# Nanobody substitutions against a Roseobacter DUF3223 protein

The target was a DUF3223 domain-containing protein from Roseobacter sp.

Target sequence: MARKIPVTVGGIEYESKKDAIEHFKKMLNRYDIGDRVSAGDQAELHELVKRHPEAEARIGTGVESFSVRDGDFGTQCFSITRLDGTTQNFSFRACI

Starting nanobody, numbered sequentially along the chain: EVQLVESGGGLVQPGGSLRLSCAASGFTISDYFMAWFRQAPGKEREGVSGILIAVGSTYYADSVKGRFTISSDNAKNTVYLQMNSLRPEDTAVYYCARLSDDGLDSLTAEDFAYWGKGTLVTVSS

Co-folded model of the target and the binder:
């Protein structure tokens, strides 16, 4: 029997890793490649990316915005636009 | 123990062909999404091609569509990448990788837990 381990992102608790994954998967699927993420979703993504094992490197010069860009193999992926204009894709699963 | 061993890299002229092999052990390739990534000097690893063997689905980066073909030989537990019409910009170390878990909705290199050591492909006159 698999034990559920709660996950907390920005003060929001998910009962399991699977629940958190489903939440951000649904968020991603509301967008198309090239879309800028809404203000409300950006706040959640900012808290999420802080959990990334290499958060400092992903954030770099600082977060200007979040968008959806091409992932690998025909998928789409959340992306940071940094203050210096560079961009950085990140795995939402890696943050959970 | 999961292991992935790539082979088949080398020096080739533009327009040439190479076939890469990824011999897997410690698991059955038909149960997983298997992929090739590449990394050129100074660049991030990028997905090149992937295969979900159980259903026969294949995926290709736009830059390689029509030139590269991914395939498998389940009896040998081996994945292949046939690379035709090679260009200088295909020069990179090519890595075989296995997806960590299910979930094909959003994929980057970070979603793959098992990697080979890589095989170098150099496309140069």
């Amino acid at each position: 029997m698999a034990r559920k381990i709660p996950v907390t992102v920005g003060g929001i608790e998910y009962e399991s890793k699977k629940d958190a994954i489903e939440h951000f998967k649904k968020m991603l699927n509301r967008y198309d490649i090239g879309d800028r993420v809404s203000a409300g979703d950006q706040a959640e993504l900012h808290e999420l990316v802080k959990r990334h094992p290499e958060a400092e490197a992903r954030i770099g010069t600082g977060v200007e915005s979040f968008s959806v860009r091409d992932g690998d193999f025909g998928t789409q992926c959340f992306s940071i636009t940094r203050l210096d204009g560079t961009t950085q894709n990140f795995s939402f699963r890696a943050c959970i | 123990e999961v292991q992935l061993v790539e082979s088949g890299g080398g020096l080739v002229q533009p327009g040439g062909s190479l076939r890469l092999s990824c011999a897997a052990s410690g698991f059955t390739i038909s149960d997983y999404f298997m992929a090739w990534f590449r990394q050129a000097p100074g660049k991030e690893r990028e997905g090149v091609s992937g295969i979900l063997i159980a259903v026969g689905s294949t995926y290709y980066a736009d830059s390689v569509k029509g030139r590269f073909t991914i395939s498998s030989d389940n009896a040998k537990n081996t994945v292949y990448l046939q690379m035709n019409s090679l260009r200088p910009e295909d020069t990179a170390v090519y890595y075989c990788a296995r997806l960590s878990d299910d979930g094909l909705d959003s994929l980057t290199a970070e979603d793959f837990a098992y990697w080979g050591k890589g095989t170098l492909v150099t496309v140069s006159s």

All structures and binding effects described here are computed predictions and should not be taken as experimental results.

## 1. Leu107Arg

Binder Leu107, in CDR3, packed against target Phe73 and Thr75, and its backbone hydrogen-bonded to target Asp72 and Thr75. With Leu107Arg, recognition of the target was predicted to deteriorate, so the starting design remained the running best.

Arginine kept the packing and the Thr75 bond and bonded to the Phe73 backbone, but lost the Asp72 bond. Binder Gly47 and Ser106 also lost their bonds to target Asp72 and Gln76, suggesting a looser fit along these strands in this background.

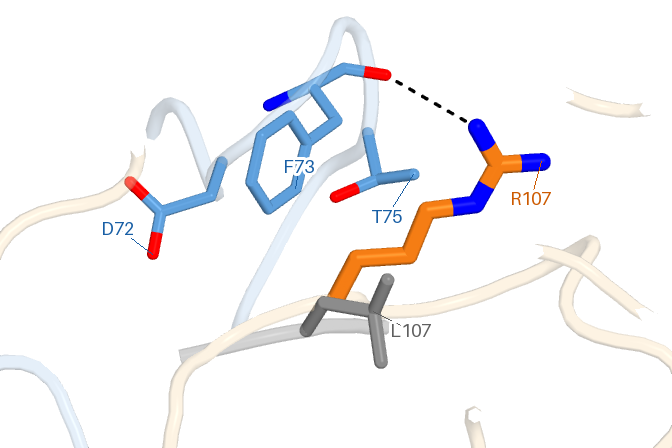
Leu107Arg beside target Asp72, Phe73 and Thr75, with the old side chain in gray, the new one in orange and target residues in blue. Only one of the repeated predictions is pictured each time, with dashes for its possible hydrogen bonds; the text goes by what most predictions agree on, which may be fewer bonds.

## 2. Asp105Glu + Ser106Arg

In CDR3, Asp105 lay against target Lys25 and formed a salt bridge with target Arg93, while Ser106 hydrogen-bonded to the backbone of target Gln76. Predicted binding by this mutant trailed far behind that of the running best.

No reliable binding arrangement emerged. Both side chains grew and may have crowded the site, but their effects could not be separated.

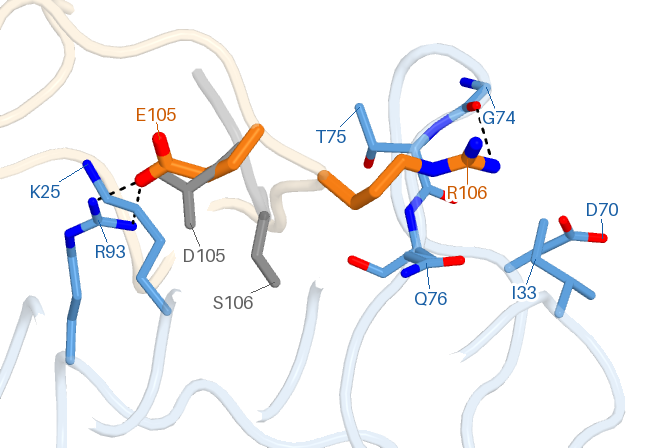
Asp105Glu + Ser106Arg near target Lys25, Thr75, Gln76 and Arg93.

## 3. Gly103Asn + Ser106Gly

CDR3 residue Gly103 only grazed target Arg93, and Ser106 supplied the bond to target Gln76. Modelled affinity following the two substitutions turned out much lower.

The complex could not be modelled with confidence. Glycine at 106 removes a hydroxyl and adds flexibility, which may have unsettled the loop, though Asn103 could also have contributed.

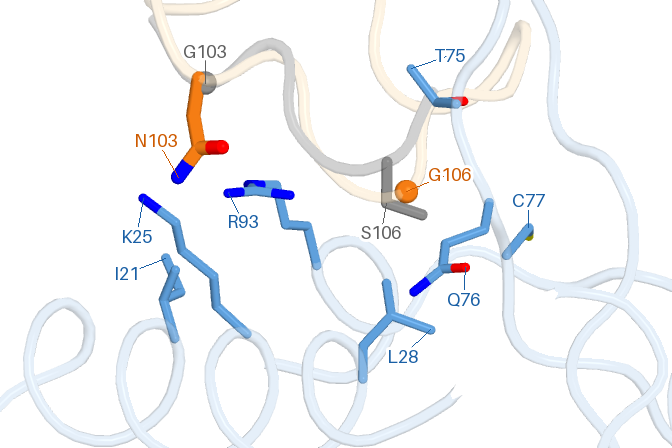
Gly103Asn + Ser106Gly near target Lys25, Gln76, Cys77 and Arg93.

## 4. Gly103Glu + Glu110Ser

Gly103 contributed little contact, whereas CDR3 residue Glu110 formed a salt bridge with target Arg58 and hydrogen bonds to target His52 and the Ser91 backbone. The pair was expected to weaken the complex greatly.

The mutant had no dependable placement on the target. Serine is short and uncharged, so loss of the Glu110 network was the likelier cause.

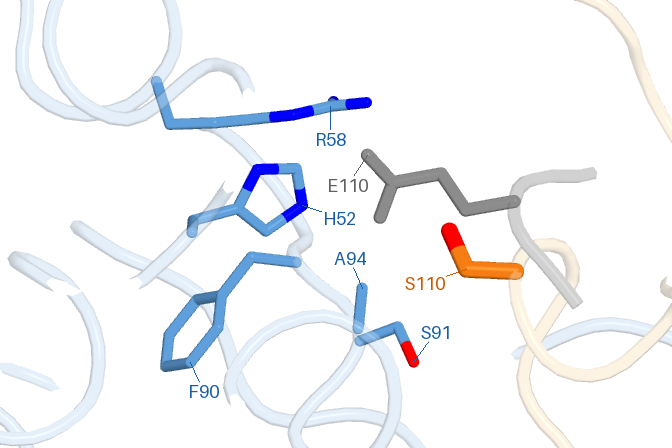
Glu110Ser near target His52, Arg58 and Ser91.

## 5. Phe33Met + Gly103Ser

Phe33, in CDR1, was among the binder residues surrounding Phe73 on a target loop, and Gly103 brushed target Arg93. With both substitutions, recognition of the target was predicted to decline.

Met33 still contacted Phe73, and Ser103 only skimmed target Lys25 and Arg93. A flexible methionine may cradle an aromatic ring less well than phenylalanine, but the contacts did not clearly explain the decline.

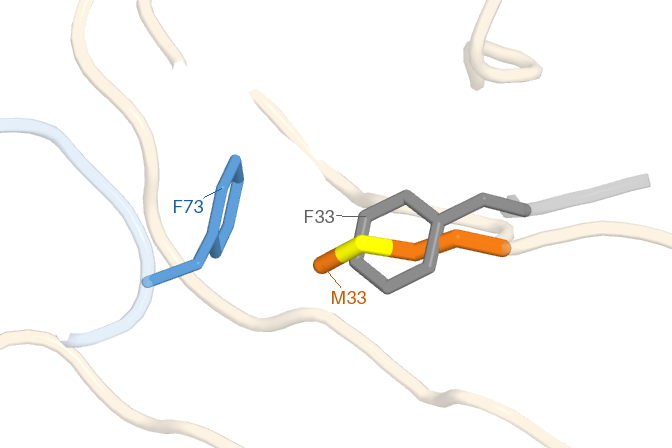
Phe33Met beside target Phe73.

## 6. Ser106Leu + Ala109Lys

Ser106 bonded to the backbone of target Gln76, and Ala109, also in CDR3, lightly touched target Asp72. Computed binding by this mutant fell well short of that of the running best.

No trustworthy complex was obtained. Every mutant replacing Ser106 had now fared badly, hinting that a small polar residue suited the position, although each carried a second substitution.

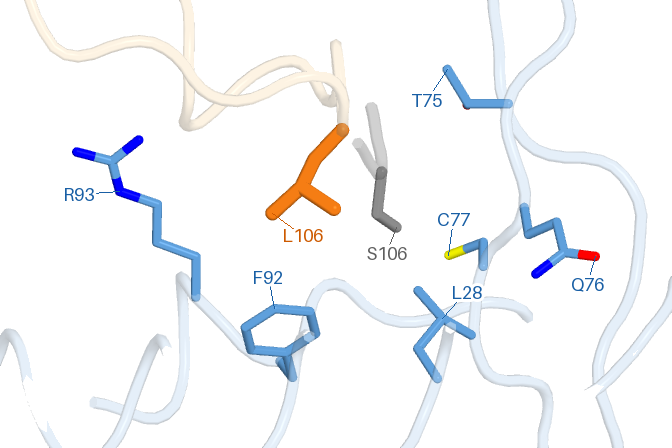
Ser106Leu near target Thr75, Gln76, Cys77 and Phe92.

## 7. Tyr59Val + Asp111Gln

Tyr59, in CDR2, rested on target Phe73, and Asp111, in CDR3, hydrogen-bonded to target Ser91. Predicted affinity after these substitutions came out far lower.

The mutant's position on the target was uncertain. Valine removes a ring from beside Phe73, and glutamine lengthens and neutralizes the partner of Ser91. Either could have been responsible.

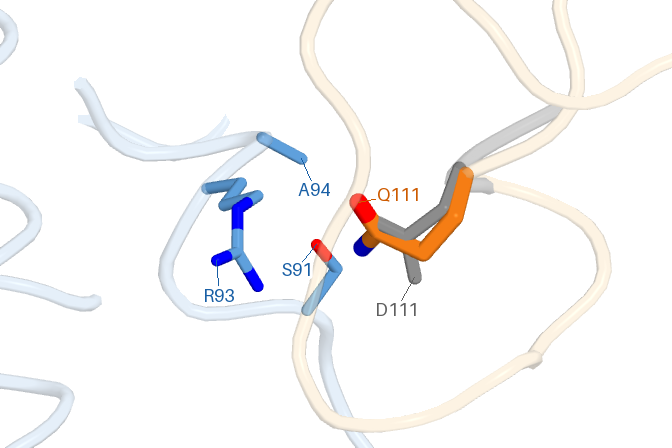
Asp111Gln near target Ser91, Arg93 and Ala94, with the mutant superimposed on the earlier design's pose.

## 8. Leu107Lys

Leu107 combined packing on target Phe73 and Thr75 with backbone bonds to target Asp72 and Thr75. Leu107Lys was expected to weaken the complex severely.

No reliable structure of the complex was available to show why. Lysine fared worse than arginine had, so positive charge alone seemed an insufficient explanation.

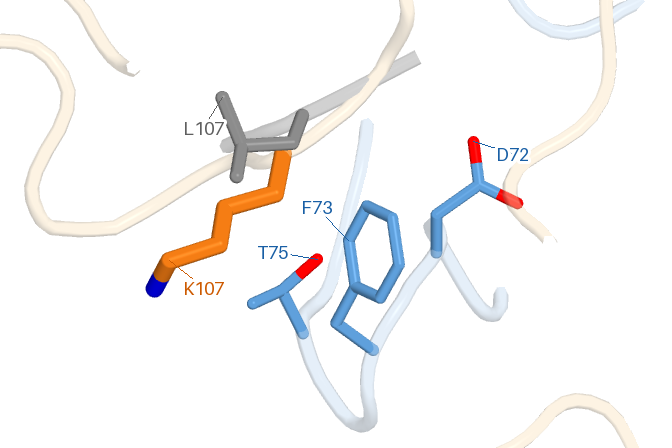
Leu107Lys beside target Asp72, Phe73 and Thr75.

## 9. Tyr59His + Thr108Ile

Tyr59 lay against target Phe73, and Thr108, in CDR3, against Cys77 on a target strand. With these substitutions, recognition of the target was predicted to improve, and the mutant became the running best.

His59 kept a ring against Phe73 and added a hydrogen bond to its backbone. Ile108 retained Cys77 and also reached target Asn89, Phe90 and Ser91, plausibly because a larger, nonpolar side chain filled that patch better. The gain could not be assigned to either substitution alone.

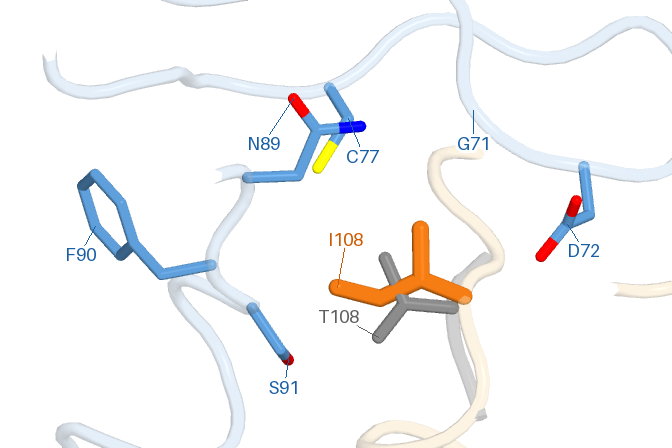
Thr108Ile near target Cys77, Asn89, Phe90 and Ser91.

## 10. Gly103Glu + Leu107Arg

Gly103 had sat at the fringe of target Arg93, while Leu107 lay on target Phe73 and Thr75. Predicted binding by this mutant surpassed that of the running best, and both substitutions were carried forward.

The Glu103 backbone hydrogen-bonded to Lys25 on a target helix. Arg107 gave up the Phe73 packing but, unlike in mutant 1, kept the backbone bond to target Asp72. Binder Leu104 settled onto target Phe92 and Arg93, Asp105 exchanged its Arg93 salt bridge for a hydrogen bond to target Asn29, and Ser106 lost its bond to target Gln76.

CDR3 appeared to have reseated itself. Both substitutions had featured in poorer mutants, so their value probably depended on the surrounding sequence.

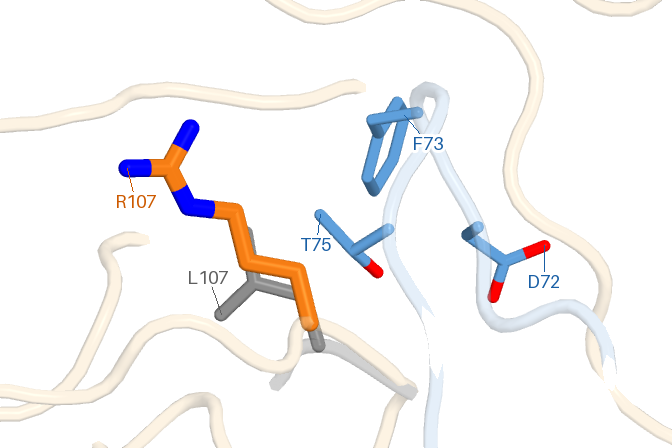
Leu107Arg beside target Asp72, Phe73 and Thr75.

## 11. Glu110Asp

Glu110 bonded to target His52, Arg58 and Ser91 and packed against target Ser91 and Ala94. Modelled affinity following Glu110Asp turned out much lower.

Aspartate kept the polar contacts but lost Ala94. Binder Asp102 let go of target Arg93, which paired with binder Asp101 and Asp105 instead, and Glu103 lost its bond to target Lys25. The shorter side chain may have held its partners only by pulling the loop out of place.

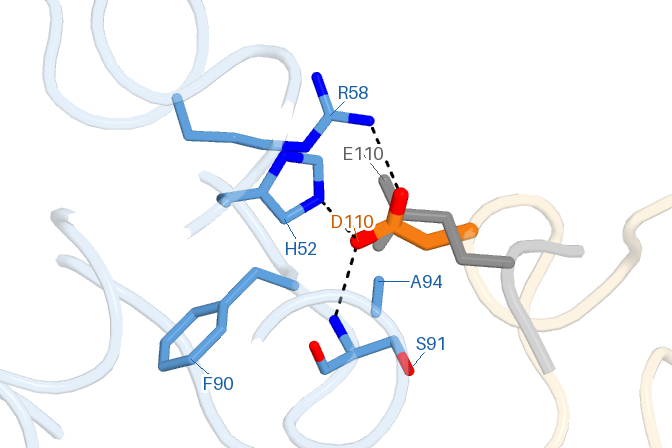
Glu110Asp near target His52, Arg58, Ser91 and Ala94.

## 12. Gly50Pro + Leu104Met

Gly50, in CDR2, made only glancing contact with target Phe73, while Leu104, in CDR3, packed on target Phe92 and Arg93. Together the substitutions were expected to weaken the complex greatly.

No convincing binding mode was found. Proline may have distorted the binder's backbone near Phe73, or methionine may have fitted less snugly than leucine.

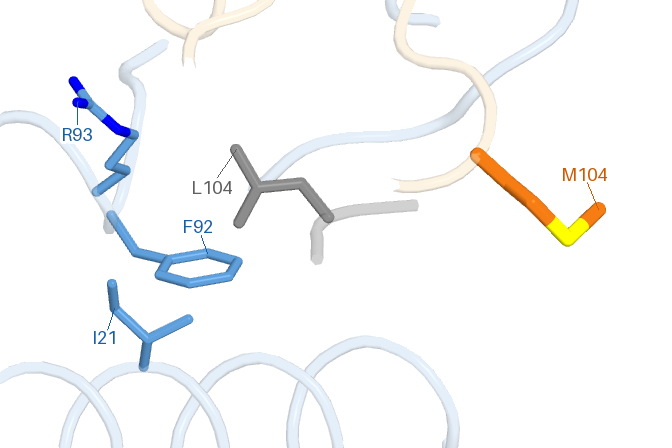
Leu104Met near target Ile21, Phe92 and Arg93, with the mutant superimposed on the earlier design's pose.

## 13. Gly50Ser

Gly50, lacking a side chain, scarcely reached target Phe73. With Gly50Ser, recognition of the target was predicted to continue essentially unaltered, and the substitution was not kept.

Serine did pack against Phe73. There seemed to be room for a small side chain, but little to gain from this one.

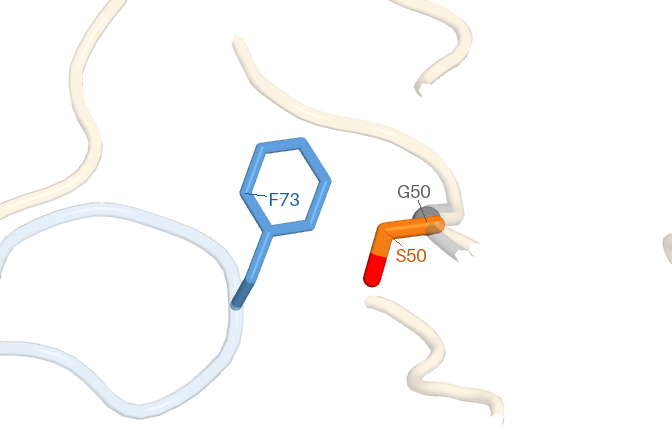
Gly50Ser beside target Phe73.

## 14. Arg107Asp + Ile108Tyr

Arg107 made backbone bonds to target Asp72 and Thr75, and Ile108 nestled against target Gly71, Cys77, Phe90 and Ser91. Computed binding by this mutant lagged far behind that of the running best.

The complex could not be placed with confidence. Aspartate would bring a like charge near target Asp72, and tyrosine may be too bulky for the space at 108. Neither was tested alone.

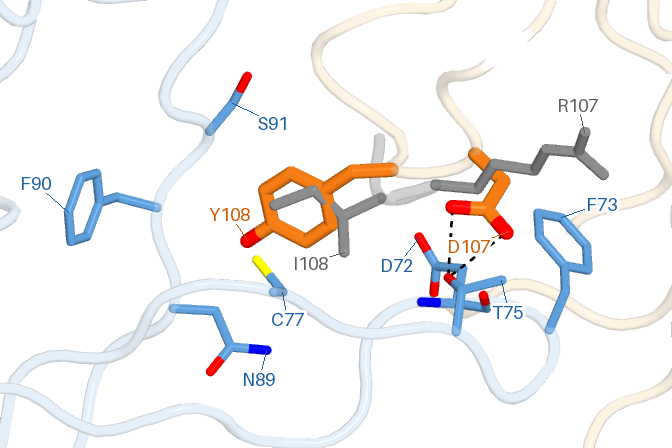
Arg107Asp + Ile108Tyr near target Asp72, Thr75, Cys77 and Phe90.

## 15. His59Ile + Ser100Asp

His59 packed on target Phe73, and Ser100, in CDR3, both hydrogen-bonded to and lay against target Arg93. Predicted affinity following the pair turned out lower.

Ile59 still touched Phe73, but Asp100 made no lasting target contact. Arg93 switched from binder Asp102 to Asp101, and binder Glu103 came close to the like charge of target Glu22, although Ser106 regained its bond to target Gln76. The extra acid may have disturbed the arrangement around Arg93, and losing the ring at 59 may also have mattered.

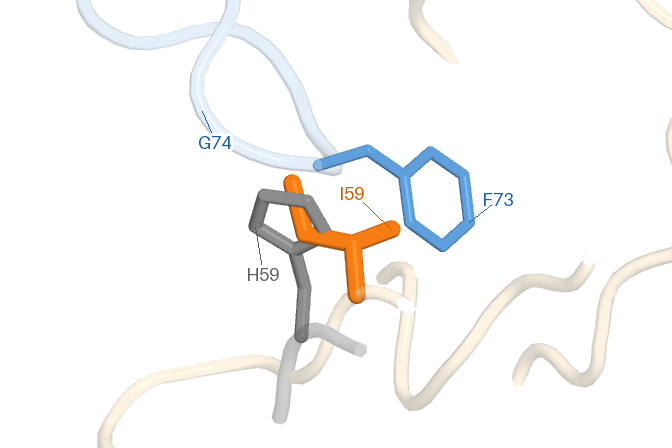
His59Ile beside target Phe73 and Gly74.

## 16. Asp102Val + Asp111Glu

Asp102, in CDR3, formed a salt bridge with target Arg93 and packed on target Ile21, while Asp111 bonded to target Ser91. These substitutions were expected to weaken the complex substantially.

Glu111 kept the Ser91 bond, but Val102 had no persistent target contact. Binder Glu103 lost target Lys25 and Leu104 lost target Phe92, and new bonds from Asp105 to target Lys25 and Ser106 to target Gln76 did not appear to compensate. Removing the charge at 102 probably released this part of the loop, though the longer Glu111 could share the blame.

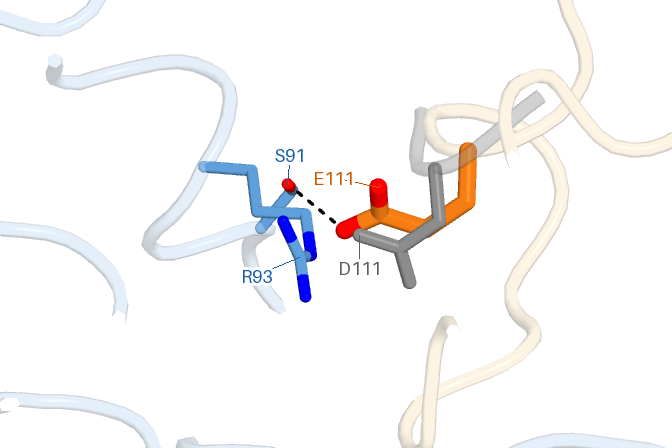
Asp111Glu near target Ser91 and Arg93.

## 17. Asp105Asn

Asp105 hydrogen-bonded to target Asn29 and no longer formed a salt bridge. With Asp105Asn, recognition of the target was predicted to improve, and the mutant became the running best.

Asparagine kept the Asn29 bond, added one to the backbone of target Lys25, and packed on target Lys25 and Leu28. Binder Glu110 also gained a backbone bond to target Arg93, while Asp102 stopped packing on that residue and Glu103 moved near target Glu22. A neutral amide can donate hydrogen bonds and is easier to bury than a carboxylate, which likely suited this helix face.

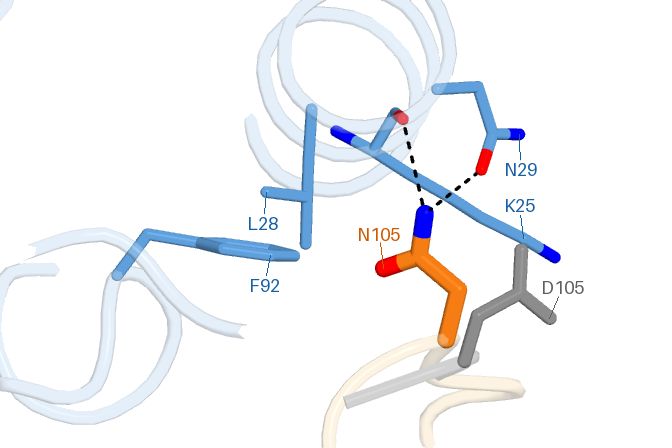
Asp105Asn near target Lys25, Leu28, Asn29 and Phe92.

## 18. Phe112Tyr + Ala113Glu

Near the end of CDR3, Phe112 packed on target Phe73, and Ala113 just reached target Arg93. Predicted binding by this mutant trailed that of the running best by a wide margin.

Tyr112 kept only marginal contact with Phe73, and Glu113 found no stable partner on the target. Binder Ser100 and Asp102 lost their packing on target Arg93 and Ile21, respectively. The added hydroxyl may have fitted poorly in the nonpolar pocket around Phe73, but Glu113 could also have shifted the loop.

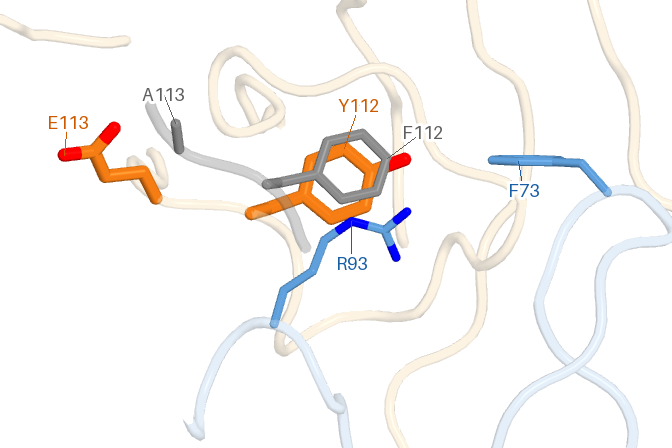
Phe112Tyr + Ala113Glu near target Phe73 and Arg93.

## Final design

The best design overall was mutant 17, carrying Tyr59His + Gly103Glu + Asp105Asn + Leu107Arg + Thr108Ile. It was predicted to bind far better than the starting nanobody, with a confidently modelled interface.

Final sequence: EVQLVESGGGLVQPGGSLRLSCAASGFTISDYFMAWFRQAPGKEREGVSGILIAVGSTHYADSVKGRFTISSDNAKNTVYLQMNSLRPEDTAVYYCARLSDDELNSRIAEDFAYWGKGTLVTVSS

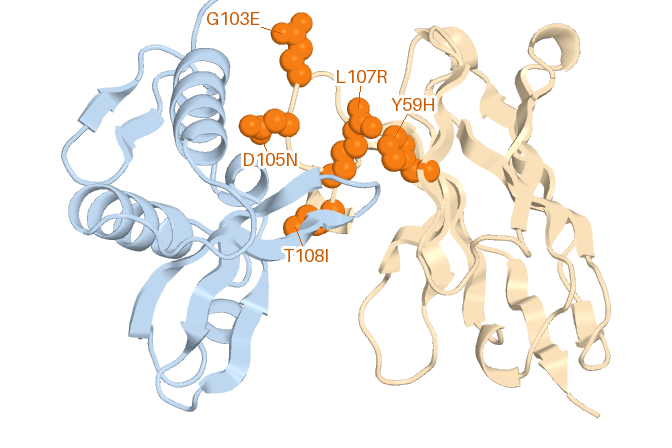
The whole final complex, with the target in pale blue, the binder in pale orange and side chains that differ from the start as orange spheres.

## What the target wants from a binder

The predictions favored a largely aromatic pocket around target Phe73, built from binder Phe33, Ala35, Phe37, His59 and Phe112. Beside it, the backbones of binder Gly47 and Arg107 held target Asp72, and Ile108 gave moderate nonpolar bulk against target Cys77 and Phe90. Arginine at 107 was favored only in the company of other substitutions.

On the polar side, the predictions favored the full reach of glutamate at binder position 110 for target His52, Arg58 and Ser91, with Asp111 also bonding to Ser91. Binder Ser100, Asp102 and Leu104 surrounded target Arg93, and Asp102 also paired with target Lys17. A neutral amide at 105 suited target Lys25, Leu28 and Asn29.

The clearest things to avoid, since each was tested alone, were shortening binder Glu110 and putting lysine at 107. Paired substitutions also argued, less firmly, against replacing Ser106, removing the rings at 33 or 59, removing the charge at 102, and placing proline at 50, tyrosine at 108 or 112, or extra acids at 100 or 113.